# Nanobody mutations at the interface with a large polyvalent protein associated domain

The target is the large polyvalent protein associated domain-containing protein from unclassified Halobacteriovorax, possibly a single domain of it.

Target sequence: MKKSFTFASHNKAPERNIDSIKFEVKKYITRERKKKLPEGTDYWDFDCKIGADESVSEKIDLKEIGKNIDNLFTEGHSGFYLEILAKAAYKSNVKETTKKK

Starting nanobody, numbered sequentially along the chain: QVQLVESGGGLVQVGGSLRLSCVVSGSVSSLSIMGWYRQAPGKRREMVADIFSEGIAFYAGSVKGRFTISRDNAKKTSYLQMNNVKPEDTGVYYCRLYSRRVYWGQGTQVTVSS

The two are predicted to dock like this:
Amino acid sequence: MKKSFTFASHNKAPERNIDSIKFEVKKYITRERKKKLPEGTDYWDFDCKIGADESVSEKIDLKEIGKNIDNLFTEGHSGFYLEILAKAAYKSNVKETTKKK
Amino acid sequence: QVQLVESGGGLVQVGGSLRLSCVVSGSVSSLSIMGWYRQAPGKRREMVADIFSEGIAFYAGSVKGRFTISRDNAKKTSYLQMNNVKPEDTGVYYCRLYSRRVYWGQGTQVTVSS
Repeated sequence: MKKSFTFASHNKAPERNIDSIKFEVKKYITRERKKKLPEGTDYWDFDCKIGADESVSEKIDLKEIGKNIDNLFTEGHSGFYLEILAKAAYKSNVKETTKKK
Repeated sequence: QVQLVESGGGLVQVGGSLRLSCVVSGSVSSLSIMGWYRQAPGKRREMVADIFSEGIAFYAGSVKGRFTISRDNAKKTSYLQMNNVKPEDTGVYYCRLYSRRVYWGQGTQVTVSS
């Protein structure tokens, strides 16, 4: 996904668009995670960038997308640029997370 | 405490012009989005215009080309210039501020007479 979003609306308050935007982003990530992995890879990872527009976008973690959308809105931007590129990845030391329970 | 005070409402003839002002008083963290919304008797409150901090404005289709929203951040004020007014523009006009939460003014009556 390489997409510019708008908070603006011609028929409702701008803040009412935040949840719809976040839902669209979540739906996209869910679809990408369900895609068949290339042979030799373990999971889908994501390279993410966000900013008021593409030229000022900066790398962020996937988990920070919601917070960054909120911050851009609170700063009064009418929209933002979001880039989410899926990449196939392999485990390294991730097995240590099996210490649940 | 944050207060929004509208002024400039009143009686205006069809095809005439009127300018509304809204002053924000009190402490706010930011003037993120300023707007004007209106309510006619028996109808829901509807968006008229919103202006973002970078100065980009959006309008309801019914007022686009006739109304202009502007803001003066130094004076913490928004303006709604109403040109070529129509009877359907009659209603109570509310100033709106989004600054982490929504603040509303008390409203000012605009009445369009023929």

All structures and binding outcomes described here come from computation, not from experimental measurement.

## Round 1: S32->P

S32->P: predicted binding deteriorates versus the reference, here the starting design. The binder's S32, in CDR1, hydrogen-bonds to the backbone of target T74. Proline rests against T74 but cannot donate a hydrogen bond. Binder S53 also loses its contacts with target G76, suggesting that the disturbance spreads to CDR2.

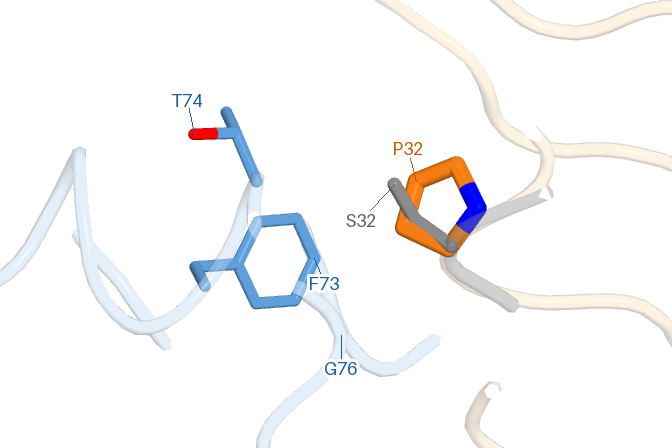
S32->P near target F73, T74 and G76, with the old side chain gray, the new one orange and target residues blue. Dashes in these pictures mark polar contacts in a single prediction; the description keeps to bonds found in a majority of the models.

## Round 2: F52->S/Y98->R

In the F52->S/Y98->R variant, predicted recognition of the target is far poorer. In the reference, binder F52 (CDR2) nestles among target F7, A8, P14, G76, H77 and S78, while Y98 (CDR3) lies against target E15 and F73. The variant cannot be placed reliably. Removing both rings probably strips away much nonpolar contact, though their effects cannot be separated.

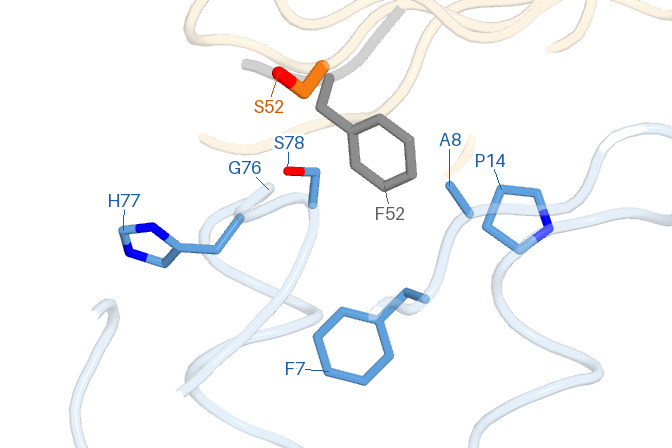
F52->S, overlaid on the earlier pose, with target F7, A8, P14 and G76 to S78.

## Round 3: S32->E/I56->S

The predicted binding outcome for S32->E/I56->S, compared with the reference, is a large loss. Binder S32 bonds to the target's T74 backbone, and I56 in CDR2 only grazes target S78. No dependable complex emerges for the variant. A charged glutamate cannot donate serine's side-chain hydrogen bond, which may matter, but either mutation could be responsible.

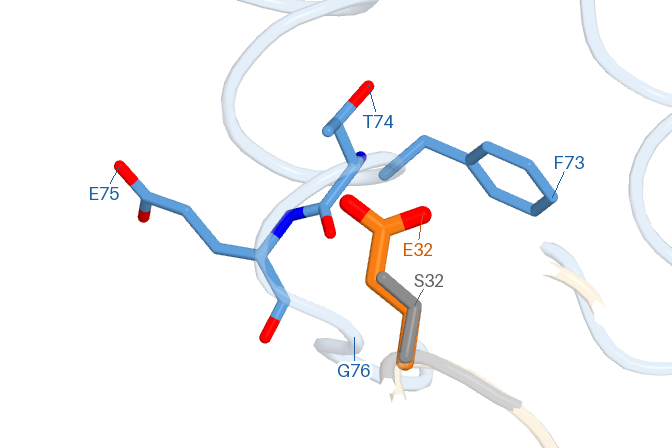
S32->E, overlaid on the earlier pose, with target F73 to G76.

## Round 4: F58->I

Think of F58->I as a predicted downgrade to binding in this reference. Both side chains at this CDR2 position touch target A8. Elsewhere, contacts disappear between binder Y37 and target A13, binder F52 and target A8, and binder S53 and target G76. The smaller, branched residue may let this design settle less snugly.

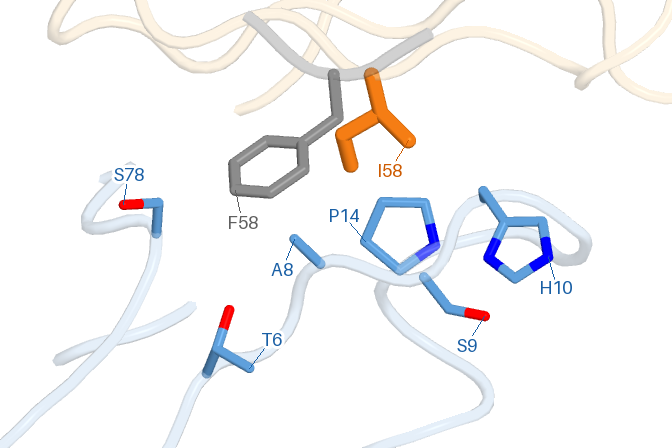
F58->I beside target A8, S9, H10 and P14.

## Round 5: D50->S

With D50->S, the predicted affinity of the binder for the target falls. The CDR2 aspartate leans on target P14, whereas the shorter serine makes no lasting contact. Binder F58 picks up target S9 and P14, but framework Y37 loses target A13. Aspartate has no salt bridge to the target here, so its reach may be what counts.

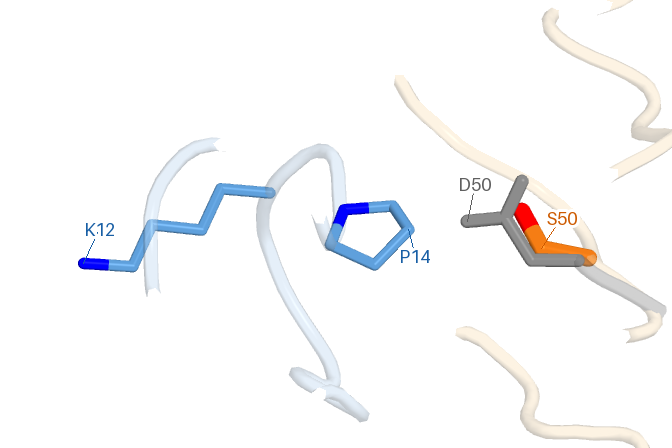
D50->S with target K12 and P14.

## Round 6: R96->N

R96->N: predicted binding deteriorates sharply versus the reference. The binder's R96, in CDR3, forms a salt bridge with E15 on a target helix. Asparagine is shorter and neutral, and the variant has no trustworthy binding position. The charge pair probably helps anchor the nanobody.

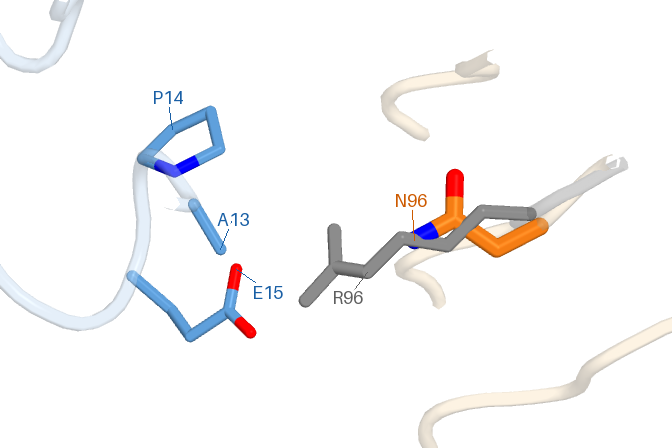
R96->N, overlaid on the earlier pose, with target A13, P14 and E15.

## Round 7: E54->D

In the E54->D variant, predicted recognition of the target is better. Binder E54, in CDR2, rests against target H77 and hydrogen-bonds to both the backbone and side chain of S78. Aspartate preserves all of this and also fits closely against S78. The shorter side chain plausibly holds the same carboxylate against this loop with less freedom to move. This variant becomes the reference.

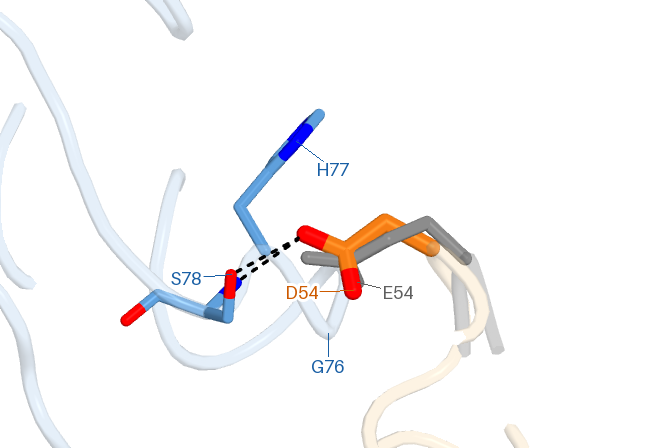
E54->D with target G76, H77 and S78.

## Round 8: S32->N/S53->Y

The predicted binding outcome for S32->N/S53->Y, compared with the reference, is a loss. Binder N32 keeps the bond to the target's T74 backbone and adds another to that of F73. In CDR2, Y53 still touches target G76 but gives up serine's hydrogen bonds to E75 and G76.

Binder D54 gains a backbone bond with target G76, yet F52 loses target G76 and H77, and Y37 loses target A13. These losses may outweigh the new bonds, although neither mutation can be singled out.

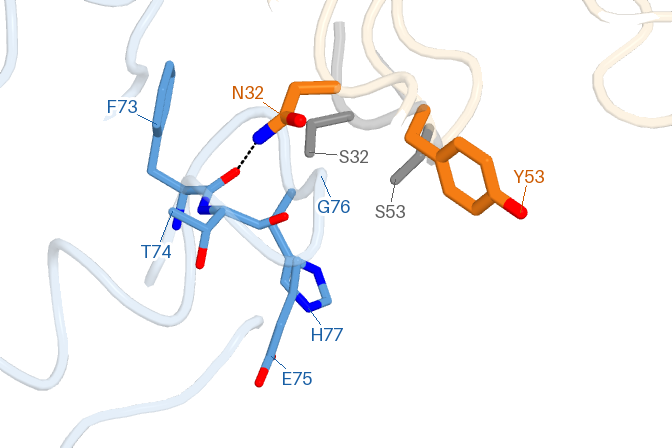
S53->Y and S32->N with target F73 to H77.

## Round 9: F52->H

Think of F52->H as a major predicted downgrade to binding. Binder F52 sits where the target's F7, A8 and P14 meet its G76 to S78 loop. With histidine, the complex cannot be modelled with confidence. A smaller, more polar ring seems a poor substitute for phenylalanine here.

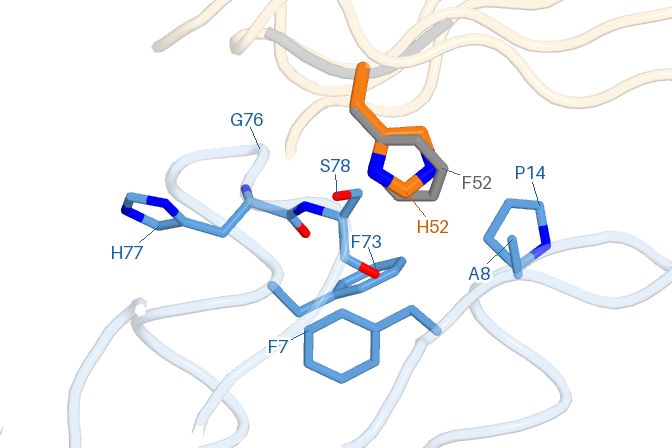
F52->H, overlaid on the earlier pose, with target F7, A8, P14, F73 and G76 to S78.

## Round 10: S30->A/S53->T

With S30->A/S53->T, predicted affinity for the target falls. Binder position 30, in CDR1, only brushes target T74 as either serine or alanine. T53 retains its backbone bond and close contact with target G76, but loses serine's side-chain bonds to the E75 and G76 backbone. Losing these with nothing gained may explain the decline, though the mutations are not tested apart.

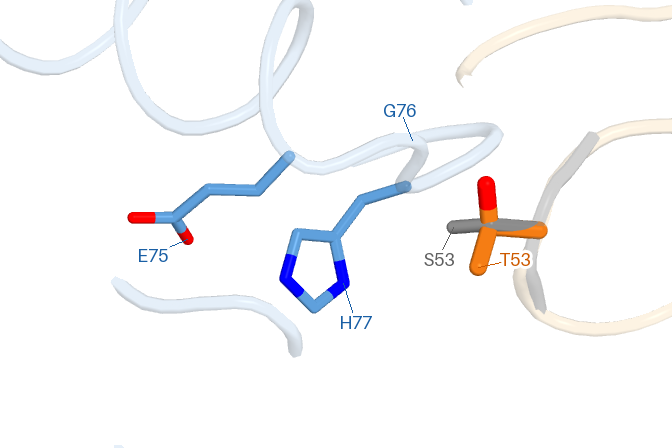
S53->T with target E75, G76 and H77.

## Round 11: I33->V/S53->F

I33->V/S53->F: predicted binding improves over the reference. In CDR1, V33 maintains isoleucine's contacts with target P14 and F73. F53 gives up serine's side-chain hydrogen bonds but keeps the backbone bond to target G76 and stays against that glycine. Binder S32 now also presses on target T74, and D54 gains a backbone bond with target G76.

Serine's side-chain bonds at position 53 are therefore dispensable in this setting, perhaps because the loops seat more closely. Credit belongs to the pair, and both mutations enter the reference.

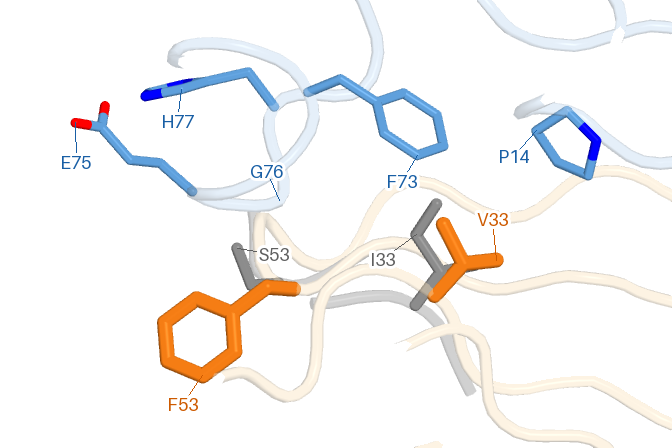
S53->F and I33->V with target P14, F73 and E75 to H77.

## Round 12: F58->I

In the F58->I variant, predicted recognition of the target is better this time. Binder F58 now touches target A8 and H10, while isoleucine keeps only A8, so the contacts do not explain the gain. The losses elsewhere seen in round 4 do not recur, suggesting that the effect depends on the mutations adopted since. I58 is carried forward.

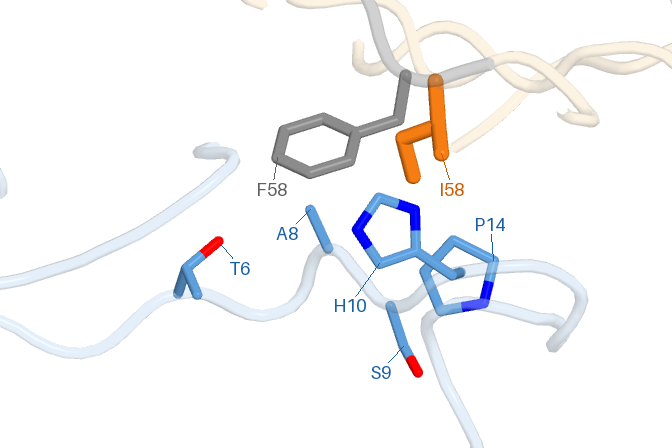
F58->I beside target A8, S9, H10 and P14.

## Round 13: F52->L

The predicted binding outcome for F52->L, compared with the reference, is a large loss. Binder F52 still spans target F7, A8, P14 and G76 to S78, and the leucine variant finds no reliable placement. Taken with the histidine result, this suggests that the site needs a broad, flat, nonpolar ring, beyond simple hydrophobicity.

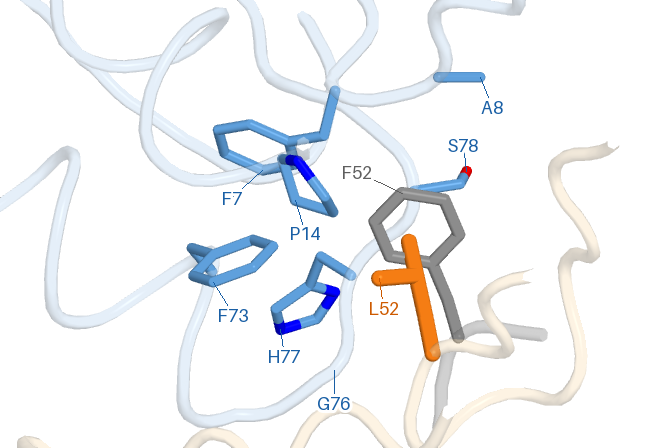
F52->L with target F7, A8, P14, F73 and G76 to S78.

## Round 14: V33->Q

Think of V33->Q as a steep predicted downgrade to binding. Binder Q33 touches target P14 and F73 just as valine does, so the contacts alone do not account for the drop. A likely cost is burying a polar amide against nonpolar rings that offer it no hydrogen-bond partner.

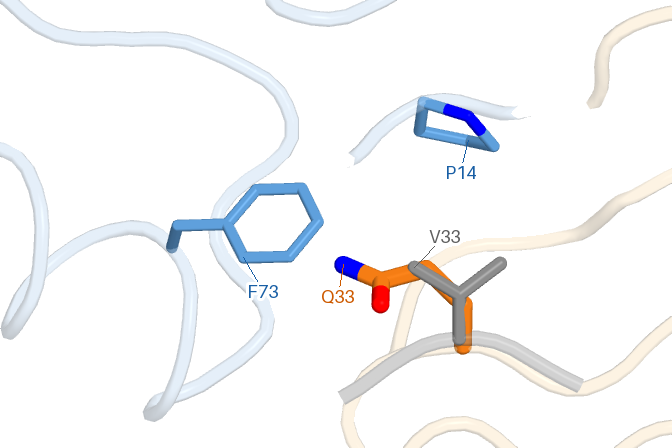
V33->Q with target P14 and F73.

## Round 15: D54->F

With D54->F, predicted affinity for the target falls steeply. Binder D54 bonds to target G76 through its backbone, lies along H77 and S78, and hydrogen-bonds to S78. The variant yields no credible complex. Phenylalanine cannot replace the carboxylate's hydrogen bonds and may also crowd the target loop.

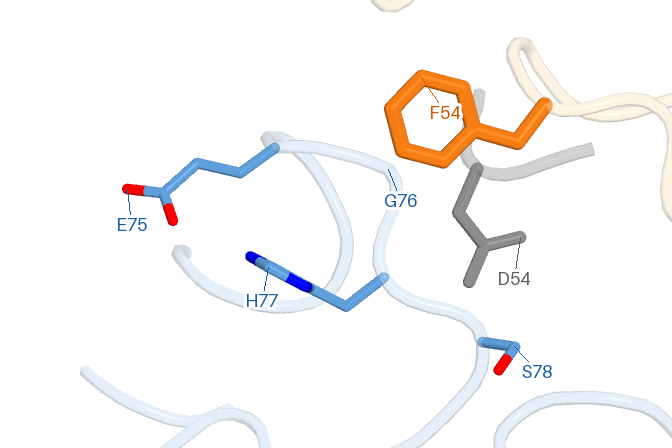
D54->F with target E75 to S78.

## Round 16: D54->S/I56->T

D54->S/I56->T: predicted binding deteriorates greatly versus the reference. Binder S54 keeps the backbone bond with target G76 and adds a side-chain bond there, but loses H77 and S78. T56 touches target S78 as isoleucine does, while binder S32 loses its bond to the target's T74 backbone. Loss of the aspartate's hold on S78 is a plausible cause, though T56 may contribute.

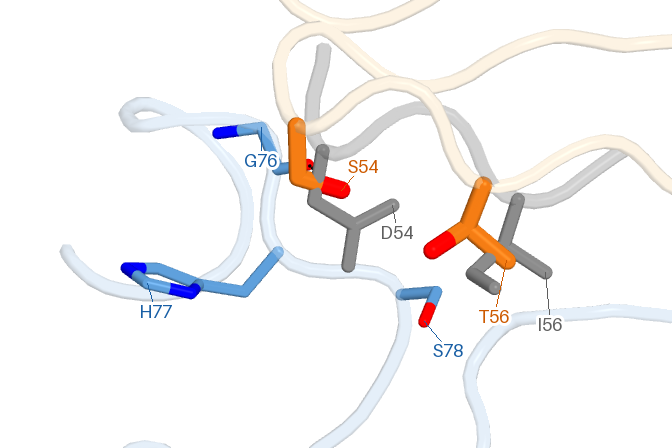
D54->S and I56->T with target G76, H77 and S78.

## Round 17: F53->W/R96->K

In the F53->W/R96->K variant, predicted recognition of the target is far poorer. In the reference, binder F53 lies against target G76 and R96 pairs with target E15. The variant's position on the target is uncertain. Tryptophan may be too bulky, or lysine may not reproduce arginine's reach and bonding geometry despite its charge; this round cannot tell which.

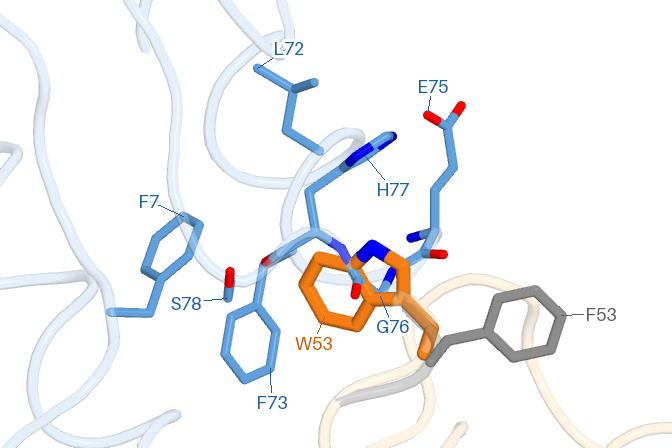
F53->W, overlaid on the earlier pose, with target F7 and L72, F73 and E75 to S78.

## What the predictions favor

The best design is the reference from round 12, carrying I33->V/S53->F/E54->D/F58->I. It is predicted to bind far better than the starting nanobody, with a confidently modelled interface.

Final sequence: QVQLVESGGGLVQVGGSLRLSCVVSGSVSSLSVMGWYRQAPGKRREMVADIFFDGIAIYAGSVKGRFTISRDNAKKTSYLQMNNVKPEDTGVYYCRLYSRRVYWGQGTQVTVSS

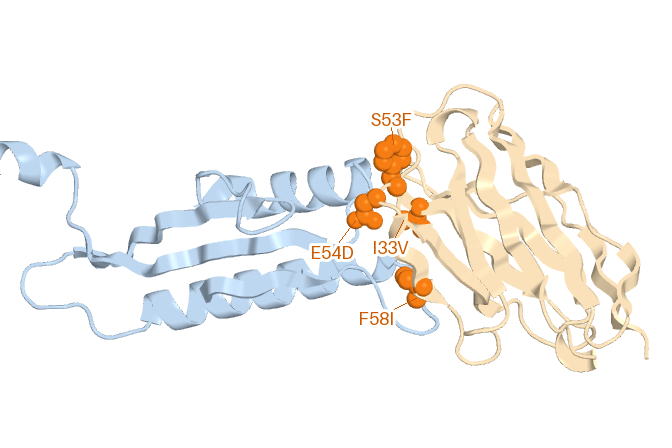
The final complex, with the target pale blue, the binder pale orange and side chains that differ from the start as orange spheres.

The predictions favor an interface centered on CDR2. Binder position 52 calls for phenylalanine, bridging target F7, A8, P14 and the G76 to S78 loop. Position 54 favors a short acidic residue that hydrogen-bonds to target S78. The binder backbone at 53 and 54 bonds to target G76, and F53 does well when paired with V33.

Around this center, the models favor a compact hydrophobic residue at binder position 33 against target P14 and F73, serine at 32 for the target's T74 backbone, aspartate at 50 against target P14, and arginine at 96 opposite target E15. Binder Y98 covers target E15 and F73, I56 meets target S78 and framework M47 meets target N11, but none of these is tested alone. Isoleucine at 58, beside target A8, helps only in the later background.

The predictions argue against proline at binder position 32, glutamine at 33, serine at 50, histidine or leucine at 52, phenylalanine at 54, and giving up the salt bridge at 96.